Mutations in a nanobody designed against an HdeA/HdeB family protein

The target is an HdeA/HdeB family protein from Rhodobacterales.

Target sequence: MKHLLTTTVAFMLMTAATTAQAETAQERKARCEAQGEIVTKAVALRLKRTNETKAKEAIKASTEEALQGAIPLLVGYIYTLPRKDLKANDVPAVFIEQCAAFEPE

Starting nanobody, numbered sequentially along the chain: EVQLVESGGGVVQPGGSLRLSCAASGFTIGRSPMYWYRQAAGIERELIATISFRGTTEYVDSVKGRFTISRDNSENTMYLQMNSLRAEDTGLYYCARLRNIFFLDLYWGQGTLVTVSS

Modelled complex:
């Protein structure tokens, strides 16, 4: 009976050291849709010719804190694209689709 | 192959100055947004400065007015001028470029250590 208690303690310590798990497909889809909302706002502001700094500020004000780290990267990327390509393509929809299908190495 | 190499870190007294460099290869630095991150011990890397595709600079509040990001396209190099350094600026400094928009993956350099101590 006493030997079972020591085994249980060791098992619990090993599980507490487990590293973060890979993102599931469901978690990835939810993340991609949330980041897609940032992309949608960035595209709209870019097409209105809002300057990049003001766009980032406006998007930050309407974005939950956990997602705010993505704003400089996503908006920075969208602001490299020609407005002609943003007008011709549904960039937010393409982003969400390709983001959800992307599996990192 | 994209590579980023940071340099210019060192030990400096509070109130001092350092200029960090980020030498880039495998892409043209003036055609891409670029970033400076720093990492203090026990903390995740934090974005501190951005230079946009068009050259517009942005800073987090804790460094605004003290740090200046710039680039020299002829040298394919980005800089971070750090003035009025404080103990809380101690950490590893990394330059970064977006690698993959779909995972927000970045190319990083090895980092350059800045130590601000009296």
């Amino acid at each position: 009976m006493k030997h079972l208690l020591t085994t249980t303690v060791a098992f619990m310590l090993m599980t507490a050291a487990t590293t973060a798990q890979a993102e599931t497909a469901q978690e990835r889809k939810a993340r991609c849709e949330a980041q897609g909302e940032i992309v949608t706002k960035a595209v709209a502001l870019r097409l209105k010719r809002t300057n990049e700094t003001k766009a980032k500020e406006a998007i930050k004000a309407s974005t939950e804190e956990a997602l705010q780290g993505a704003i400089p990267l996503l908006v920075g990327y969208i602001y490299t694209l020609p407005r002609k390509d943003l007008k011709a393509n549904d960039v937010p929809a393409v982003f969400i689709e390709q983001c959800a299908a992307f599996e990192p190495e | 192959e994209v590579q980023l190499v940071e340099s210019g870190g060192g030990v400096v007294q509070p109130g001092g100055s350092l200029r960090l460099s980020c030498a880039a290869s495998g892409f043209t630095i003036g055609r891409s947004p670029m970033y400076w991150y720093r990492q203090a011990a026990g903390i995740e890397r934090e974005l501190i400065a951005t230079i946009s595709f068009r050259g517009t600079t942005e800073y987090v509040d804790s460094v605004k007015g003290r740090f200046t990001i710039s680039r020299d396209n002829s040298e394919n190099t980005m800089y971070l001028q750090m003035n009025s350094l404080r103990a809380e600026d101690t950490g590893l400094y990394y330059c970064a470029r977006l690698r993959n928009i779909f995972f927000l993956d970045l190319y990083w350099g090895q980092g350059t250590l800045v130590t601000v101590s009296s």

All structures and binding outcomes here are computed rather than measured.

The first variant carries R54M in CDR2, replacing an arginine that lies near target Arg46 and hydrogen-bonds to the backbone of target Tyr79. It is predicted to bind far less strongly than the starting design and is discarded. It cannot be placed reliably on the target, so the cause is unclear.

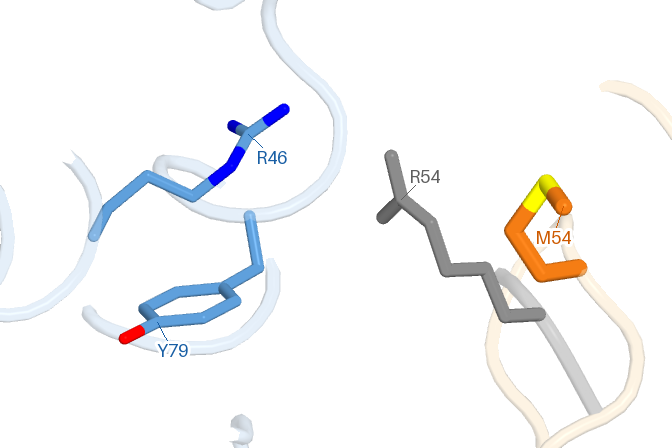
R54M is shown with the old side chain in gray, the new in orange, and target Arg46 and Tyr79 in blue. The close-ups each come from a single predicted structure, whose polar contacts are dashed; the description keeps to bonds found in a majority of the models.

T56S+F102Y changes Thr56, which grazes target Thr53, and CDR3 Phe102, which rests against target Phe95, Gln98, Cys99 and Phe102 and hydrogen-bonds through its backbone to target Arg31. The pair produces much tighter predicted binding and is kept. Tyr102 preserves those contacts, Ser56 has no stable partner, and binder Pro33 gains target Gly76. Neither mutation can be credited separately.

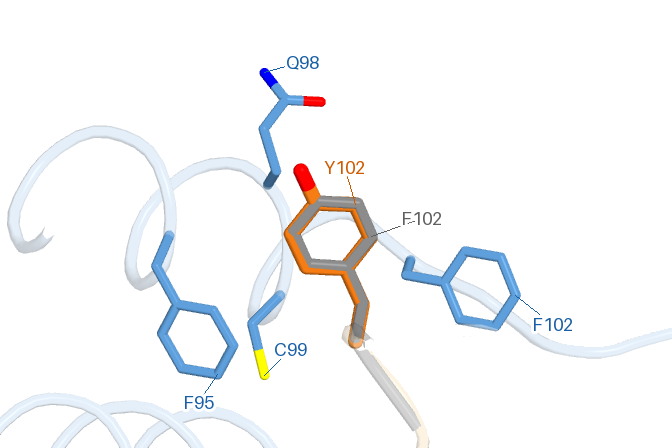
F102Y is shown with target Phe95, Gln98, Cys99 and Phe102.

F53V shrinks a CDR2 side chain lying against target Thr80. Modelled association is on par with the best design so far, and Phe53 stays. Valine only brushes Thr80, suggesting that the ring contributes little.

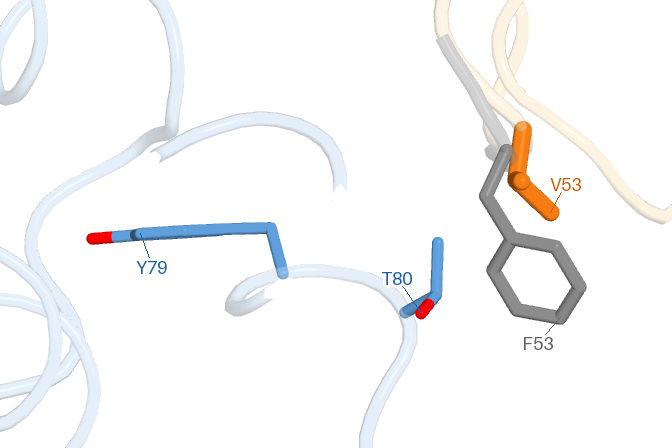
F53V is shown beside target Tyr79 and Thr80.

P33Q+L104E alters CDR1 Pro33, which contacts target Gly76 and Thr80, and CDR3 Leu104, which contacts target Ala70, Leu73 and Leu74. The change sharply decreases predicted affinity and is dropped. No dependable complex emerges. A carboxylate would plausibly suit that nonpolar patch poorly, but losing the proline may also matter.

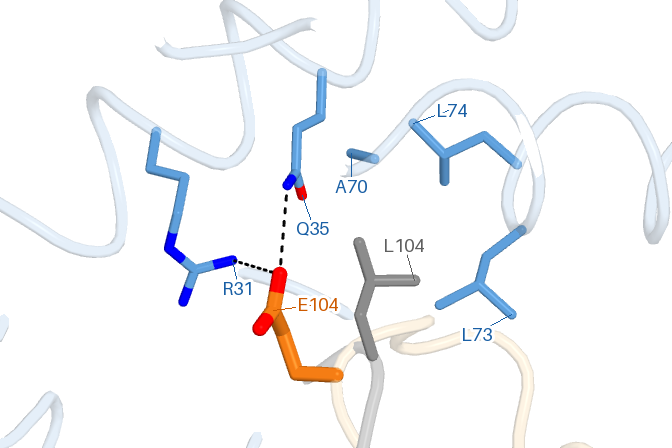
L104E is shown with target Arg31, Gln35, Ala70, Leu73 and Leu74.

In CDR2, S52G+E58D replaces Ser52, which skims target Glu52, and Glu58, which hydrogen-bonds to target Thr53 and forms a salt bridge with target Lys56. The pair is predicted to make a better binder and is carried forward. Asp58 keeps both polar interactions, and binder Ser56 gains a hydrogen bond to target Glu52. Together, the smaller residues may let the loop settle more favorably.

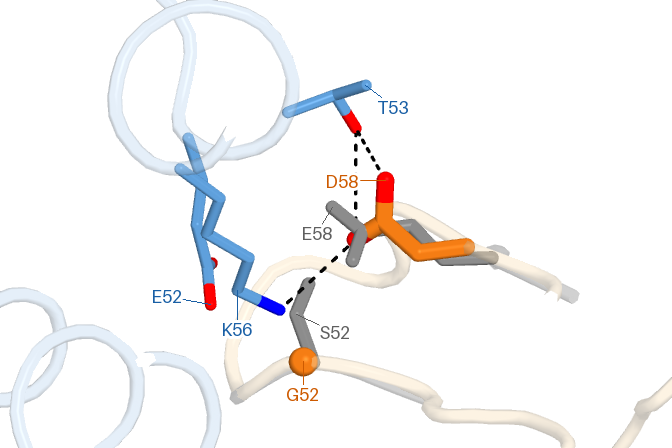
S52G and E58D are shown with target Glu52, Thr53 and Lys56.

P33T+D58Y replaces the proline against target Gly76 and Thr80 and the aspartate paired with target Thr53 and Lys56. This variant is expected to bind far less strongly and is set aside. Its position on the target is uncertain. Tyrosine cannot supply the salt bridge, though either mutation could be responsible.

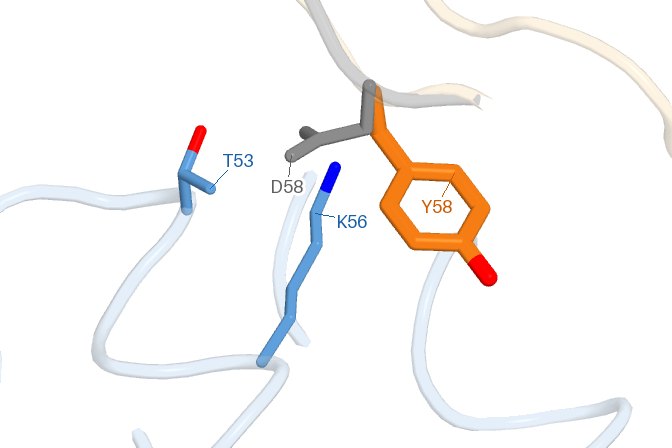
D58Y is overlaid on the earlier design's pose, beside target Thr53 and Lys56.

L106Q puts an amide in place of a CDR3 leucine touching target Leu73. Computed binding is essentially unaltered, and Leu106 remains. Glutamine also reaches Leu73, perhaps because its methylene groups provide enough nonpolar surface.

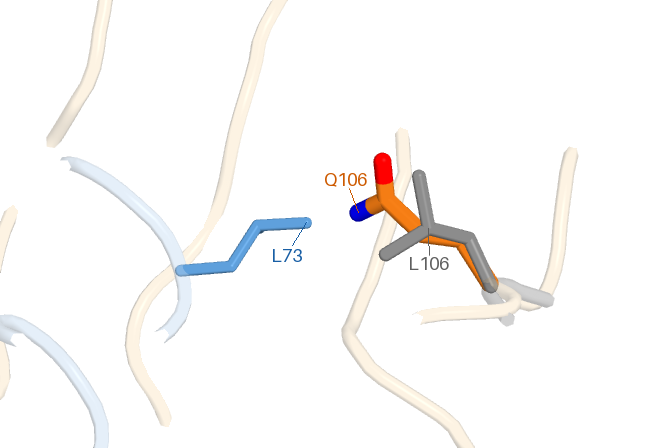
L106Q is shown next to target Leu73.

T57Y+L106T changes that same leucine along with CDR2 Thr57, which has only marginal contact with target Thr53. Modelled association is strongly disfavored relative to the best design so far, and neither mutation is kept. The binding arrangement is unresolved. Added bulk at 57 or a shorter, branched side chain at 106 could be the cause.

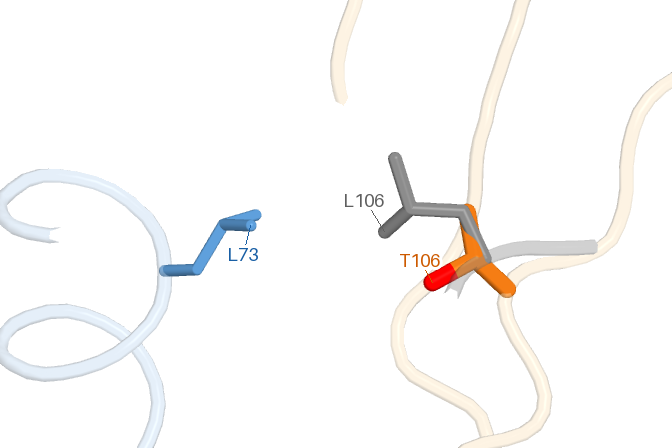
L106T is overlaid on the earlier design's pose, beside target Leu73.

R54S removes the arginine, which still lies near target Arg46 but no longer bonds to target Tyr79. The change decreases predicted affinity, so Arg54 stays. Serine makes only glancing contact with target Glu52. Both replacements at 54 remove an apparent charge repulsion yet fare worse, which the contacts do not explain.

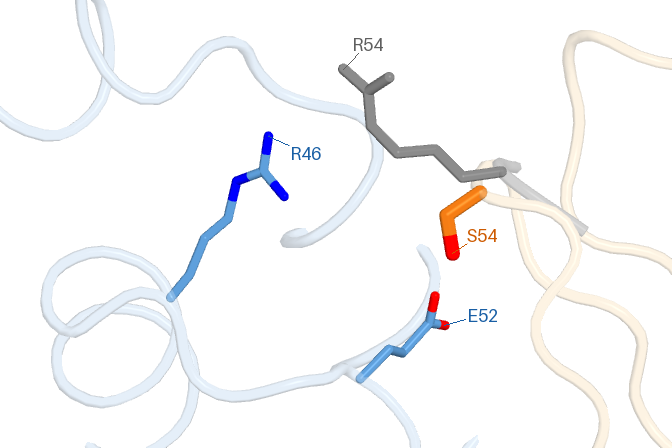
R54S is shown with target Arg46 and Glu52.

In CDR1, P33L+Y35H changes the proline against target Gly76 and Thr80, and a tyrosine that contacts target Pro72 and Leu73 and hydrogen-bonds to the Pro72 backbone. The pair is predicted to leave a much poorer binder and is rejected. Leu33 retains only Gly76, His35 retains only Leu73, and binder Ile101 loses target Phe95. Histidine may be too short for the hydrogen bond, but its effect is not separated from that of leucine.

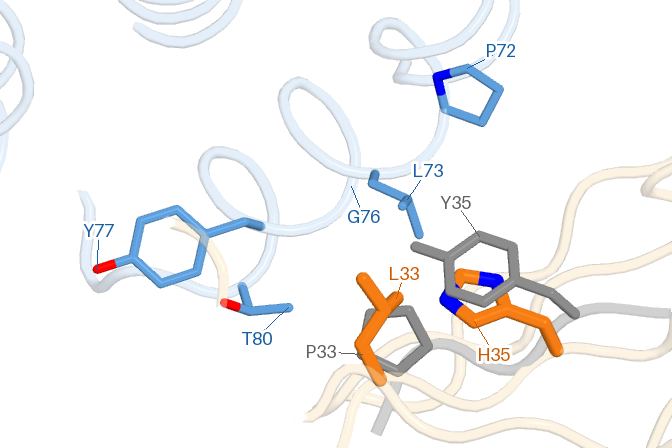
P33L and Y35H are shown with target Pro72, Leu73, Gly76, Tyr77 and Thr80.

S56A removes the hydroxyl that bonds to target Glu52. The variant is expected to bind about as strongly as the best design so far, which keeps Ser56. Alanine still touches Glu52, so the hydrogen bond appears dispensable.

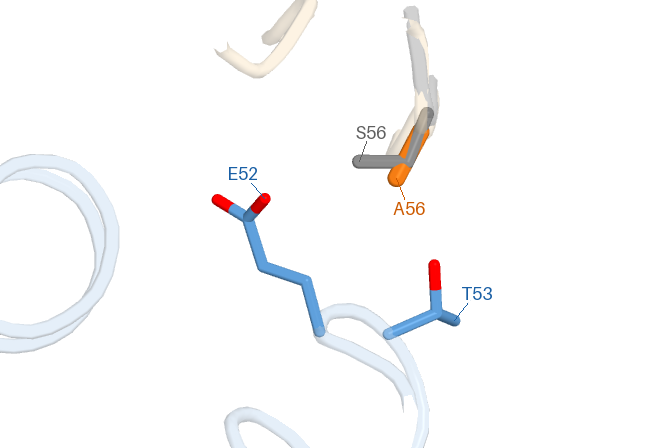
S56A is shown beside target Glu52 and Thr53.

F103S removes a CDR3 ring lying against target Phe102 and Pro104. It produces tighter predicted binding and is adopted. Serine keeps the contact with target Phe102 and gives up Pro104. A small polar residue may be easier to accommodate here, although the contacts alone do not account for the gain.

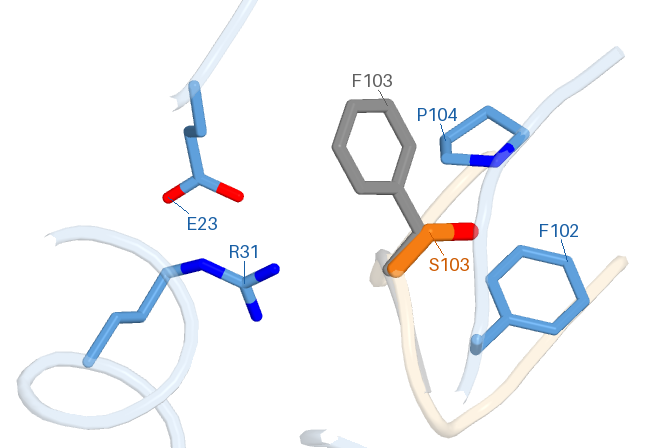
F103S is shown with target Glu23, Arg31, Phe102 and Pro104.

G52E+Y102F changes the glycine that skims target Glu52 and the tyrosine engaging target Arg31, Phe95, Gln98, Cys99 and Phe102. Modelled association roughly matches the best design so far, which is retained. The new phenylalanine keeps the tyrosine's contacts. Binder Glu52 hydrogen-bonds to target Thr53 and forms a salt bridge with target Lys56, but meets the like charge of target Glu52. Meanwhile, binder Pro33 loses target Gly76 and binder Tyr35 loses target Pro72, so gains and losses may cancel.

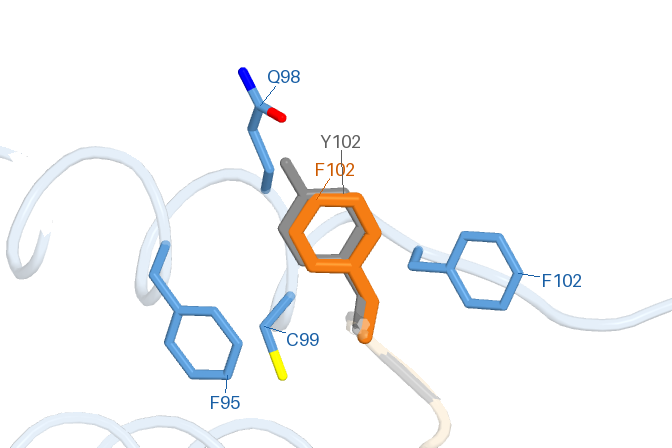
Y102F is shown with target Phe95, Gln98, Cys99 and Phe102.

F53S+S56T replaces the ring on target Thr80 and the serine bonded to target Glu52. The change leaves predicted affinity about the same and is not adopted. Ser53 lightly contacts target Tyr79 and Thr80, Thr56 touches Glu52 without the hydrogen bond, and binder Thr50 gains a hydrogen bond to target Lys56. Both mutated positions seem tolerant.

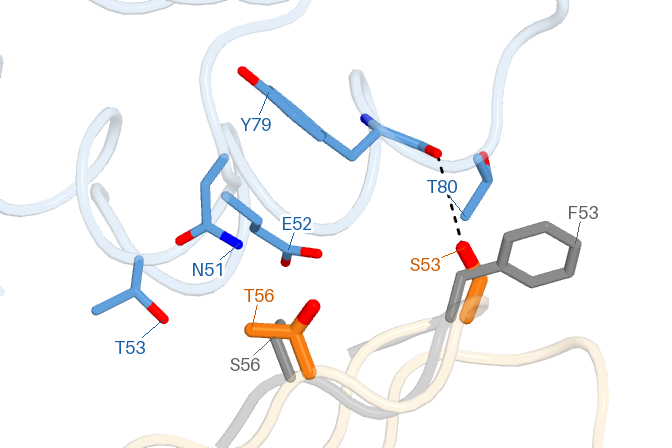
F53S and S56T are shown with target Asn51, Glu52, Thr53, Tyr79 and Thr80.

Y102R puts a flexible cation in place of the ring against target Phe95, Gln98, Cys99 and Phe102. It is predicted to make a poorer binder, and Tyr102 stays. Arginine loses both Phe95 and the backbone hydrogen bond to target Arg31. Phenylalanine and tyrosine each maintain these, suggesting that an aromatic ring helps seat the loop.

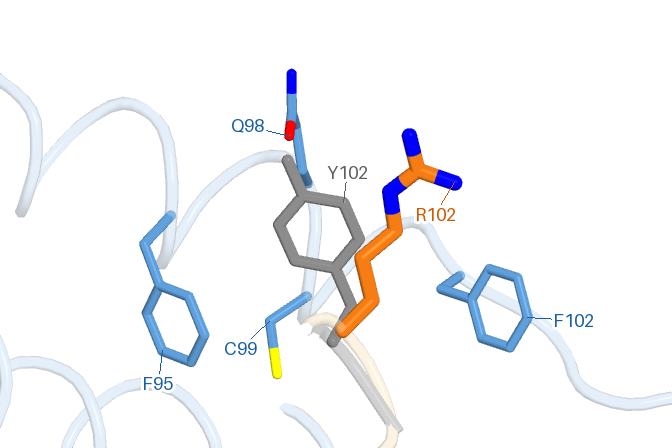
Y102R is shown with target Phe95, Gln98, Cys99 and Phe102.

S103Y+L106Q changes the serine touching target Phe102 and the leucine touching target Leu73. The variant is expected to bind less strongly and is dropped. Both contacts persist and Tyr103 adds target Pro104, but binder Leu98 loses target Tyr77. Since L106Q alone is neutral in an earlier design, the return of a ring at 103 is the likelier cause.

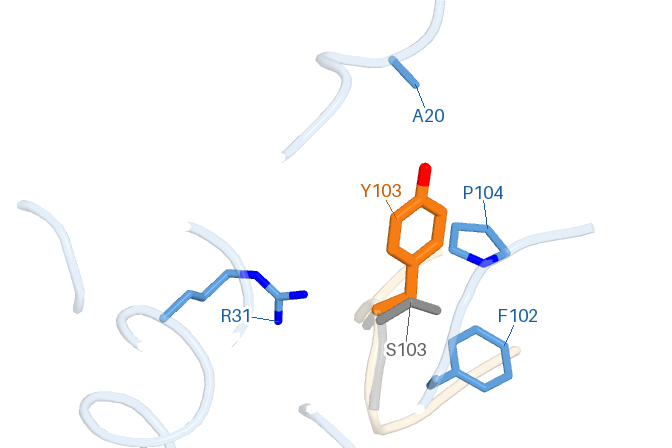
S103Y is shown with target Ala20, Arg31, Phe102 and Pro104.

F53V again replaces the ring on target Thr80, now in a binder with Gly52, Asp58 and Ser103. Computed binding is essentially unaltered, and Phe53 remains. Valine contacts Thr80, while binder Thr50 gains a hydrogen bond to target Lys56 and binder Asp58 loses its bond to target Thr53, possibly an even trade.

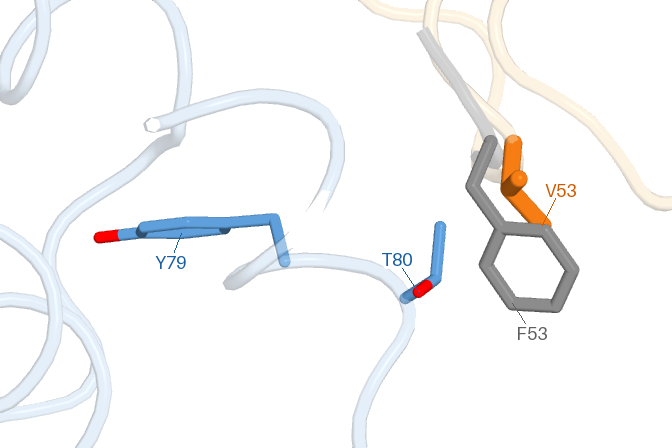
F53V is shown with target Tyr79 and Thr80.

The best design overall carries S52G+T56S+E58D+F102Y+F103S. Its interface is modelled with confidence, and it is predicted to bind far better than the starting nanobody.

Final sequence: EVQLVESGGGVVQPGGSLRLSCAASGFTIGRSPMYWYRQAAGIERELIATIGFRGSTDYVDSVKGRFTISRDNSENTMYLQMNSLRAEDTGLYYCARLRNIYSLDLYWGQGTLVTVSS

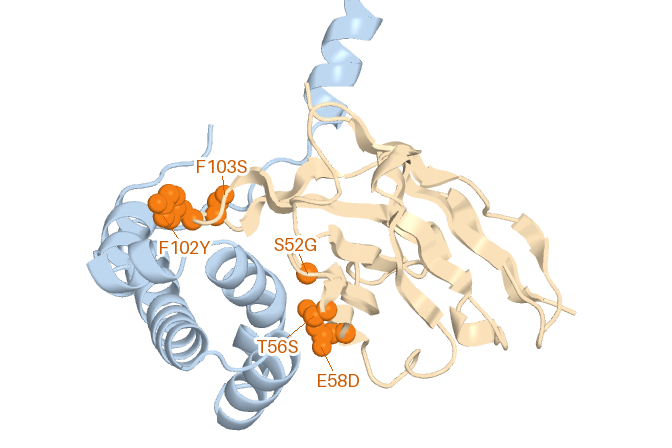
The final complex is shown with the target in pale blue, the binder in pale orange and the side chains that differ from the start as orange spheres.

The predictions favor a largely nonpolar CDR3 surface against the target's helices: an aromatic residue at binder position 102 beside target Phe95, Ile101 against target Leu74, Tyr77 and Phe95, and Leu104 against target Ala70, Leu73 and Leu74. At binder position 103, a small serine is preferred to a ring. The favored designs also keep Pro33 and Tyr35 along the target helix from Pro72 to Thr80, and an acidic residue at 58 facing target Thr53 and Lys56. Support for positions 33, 35, 58 and 104 comes from paired mutations, and for 101 from contacts alone.

Binder positions 53 and 56 tolerate several side chains, and 106 accepts glutamine. The predictions argue against replacing Arg54, despite its like-charged neighbor, and against arginine at 102. They also suggest caution with a charge at 104, with any loss of Pro33, and with tyrosine at 57 combined with threonine at 106.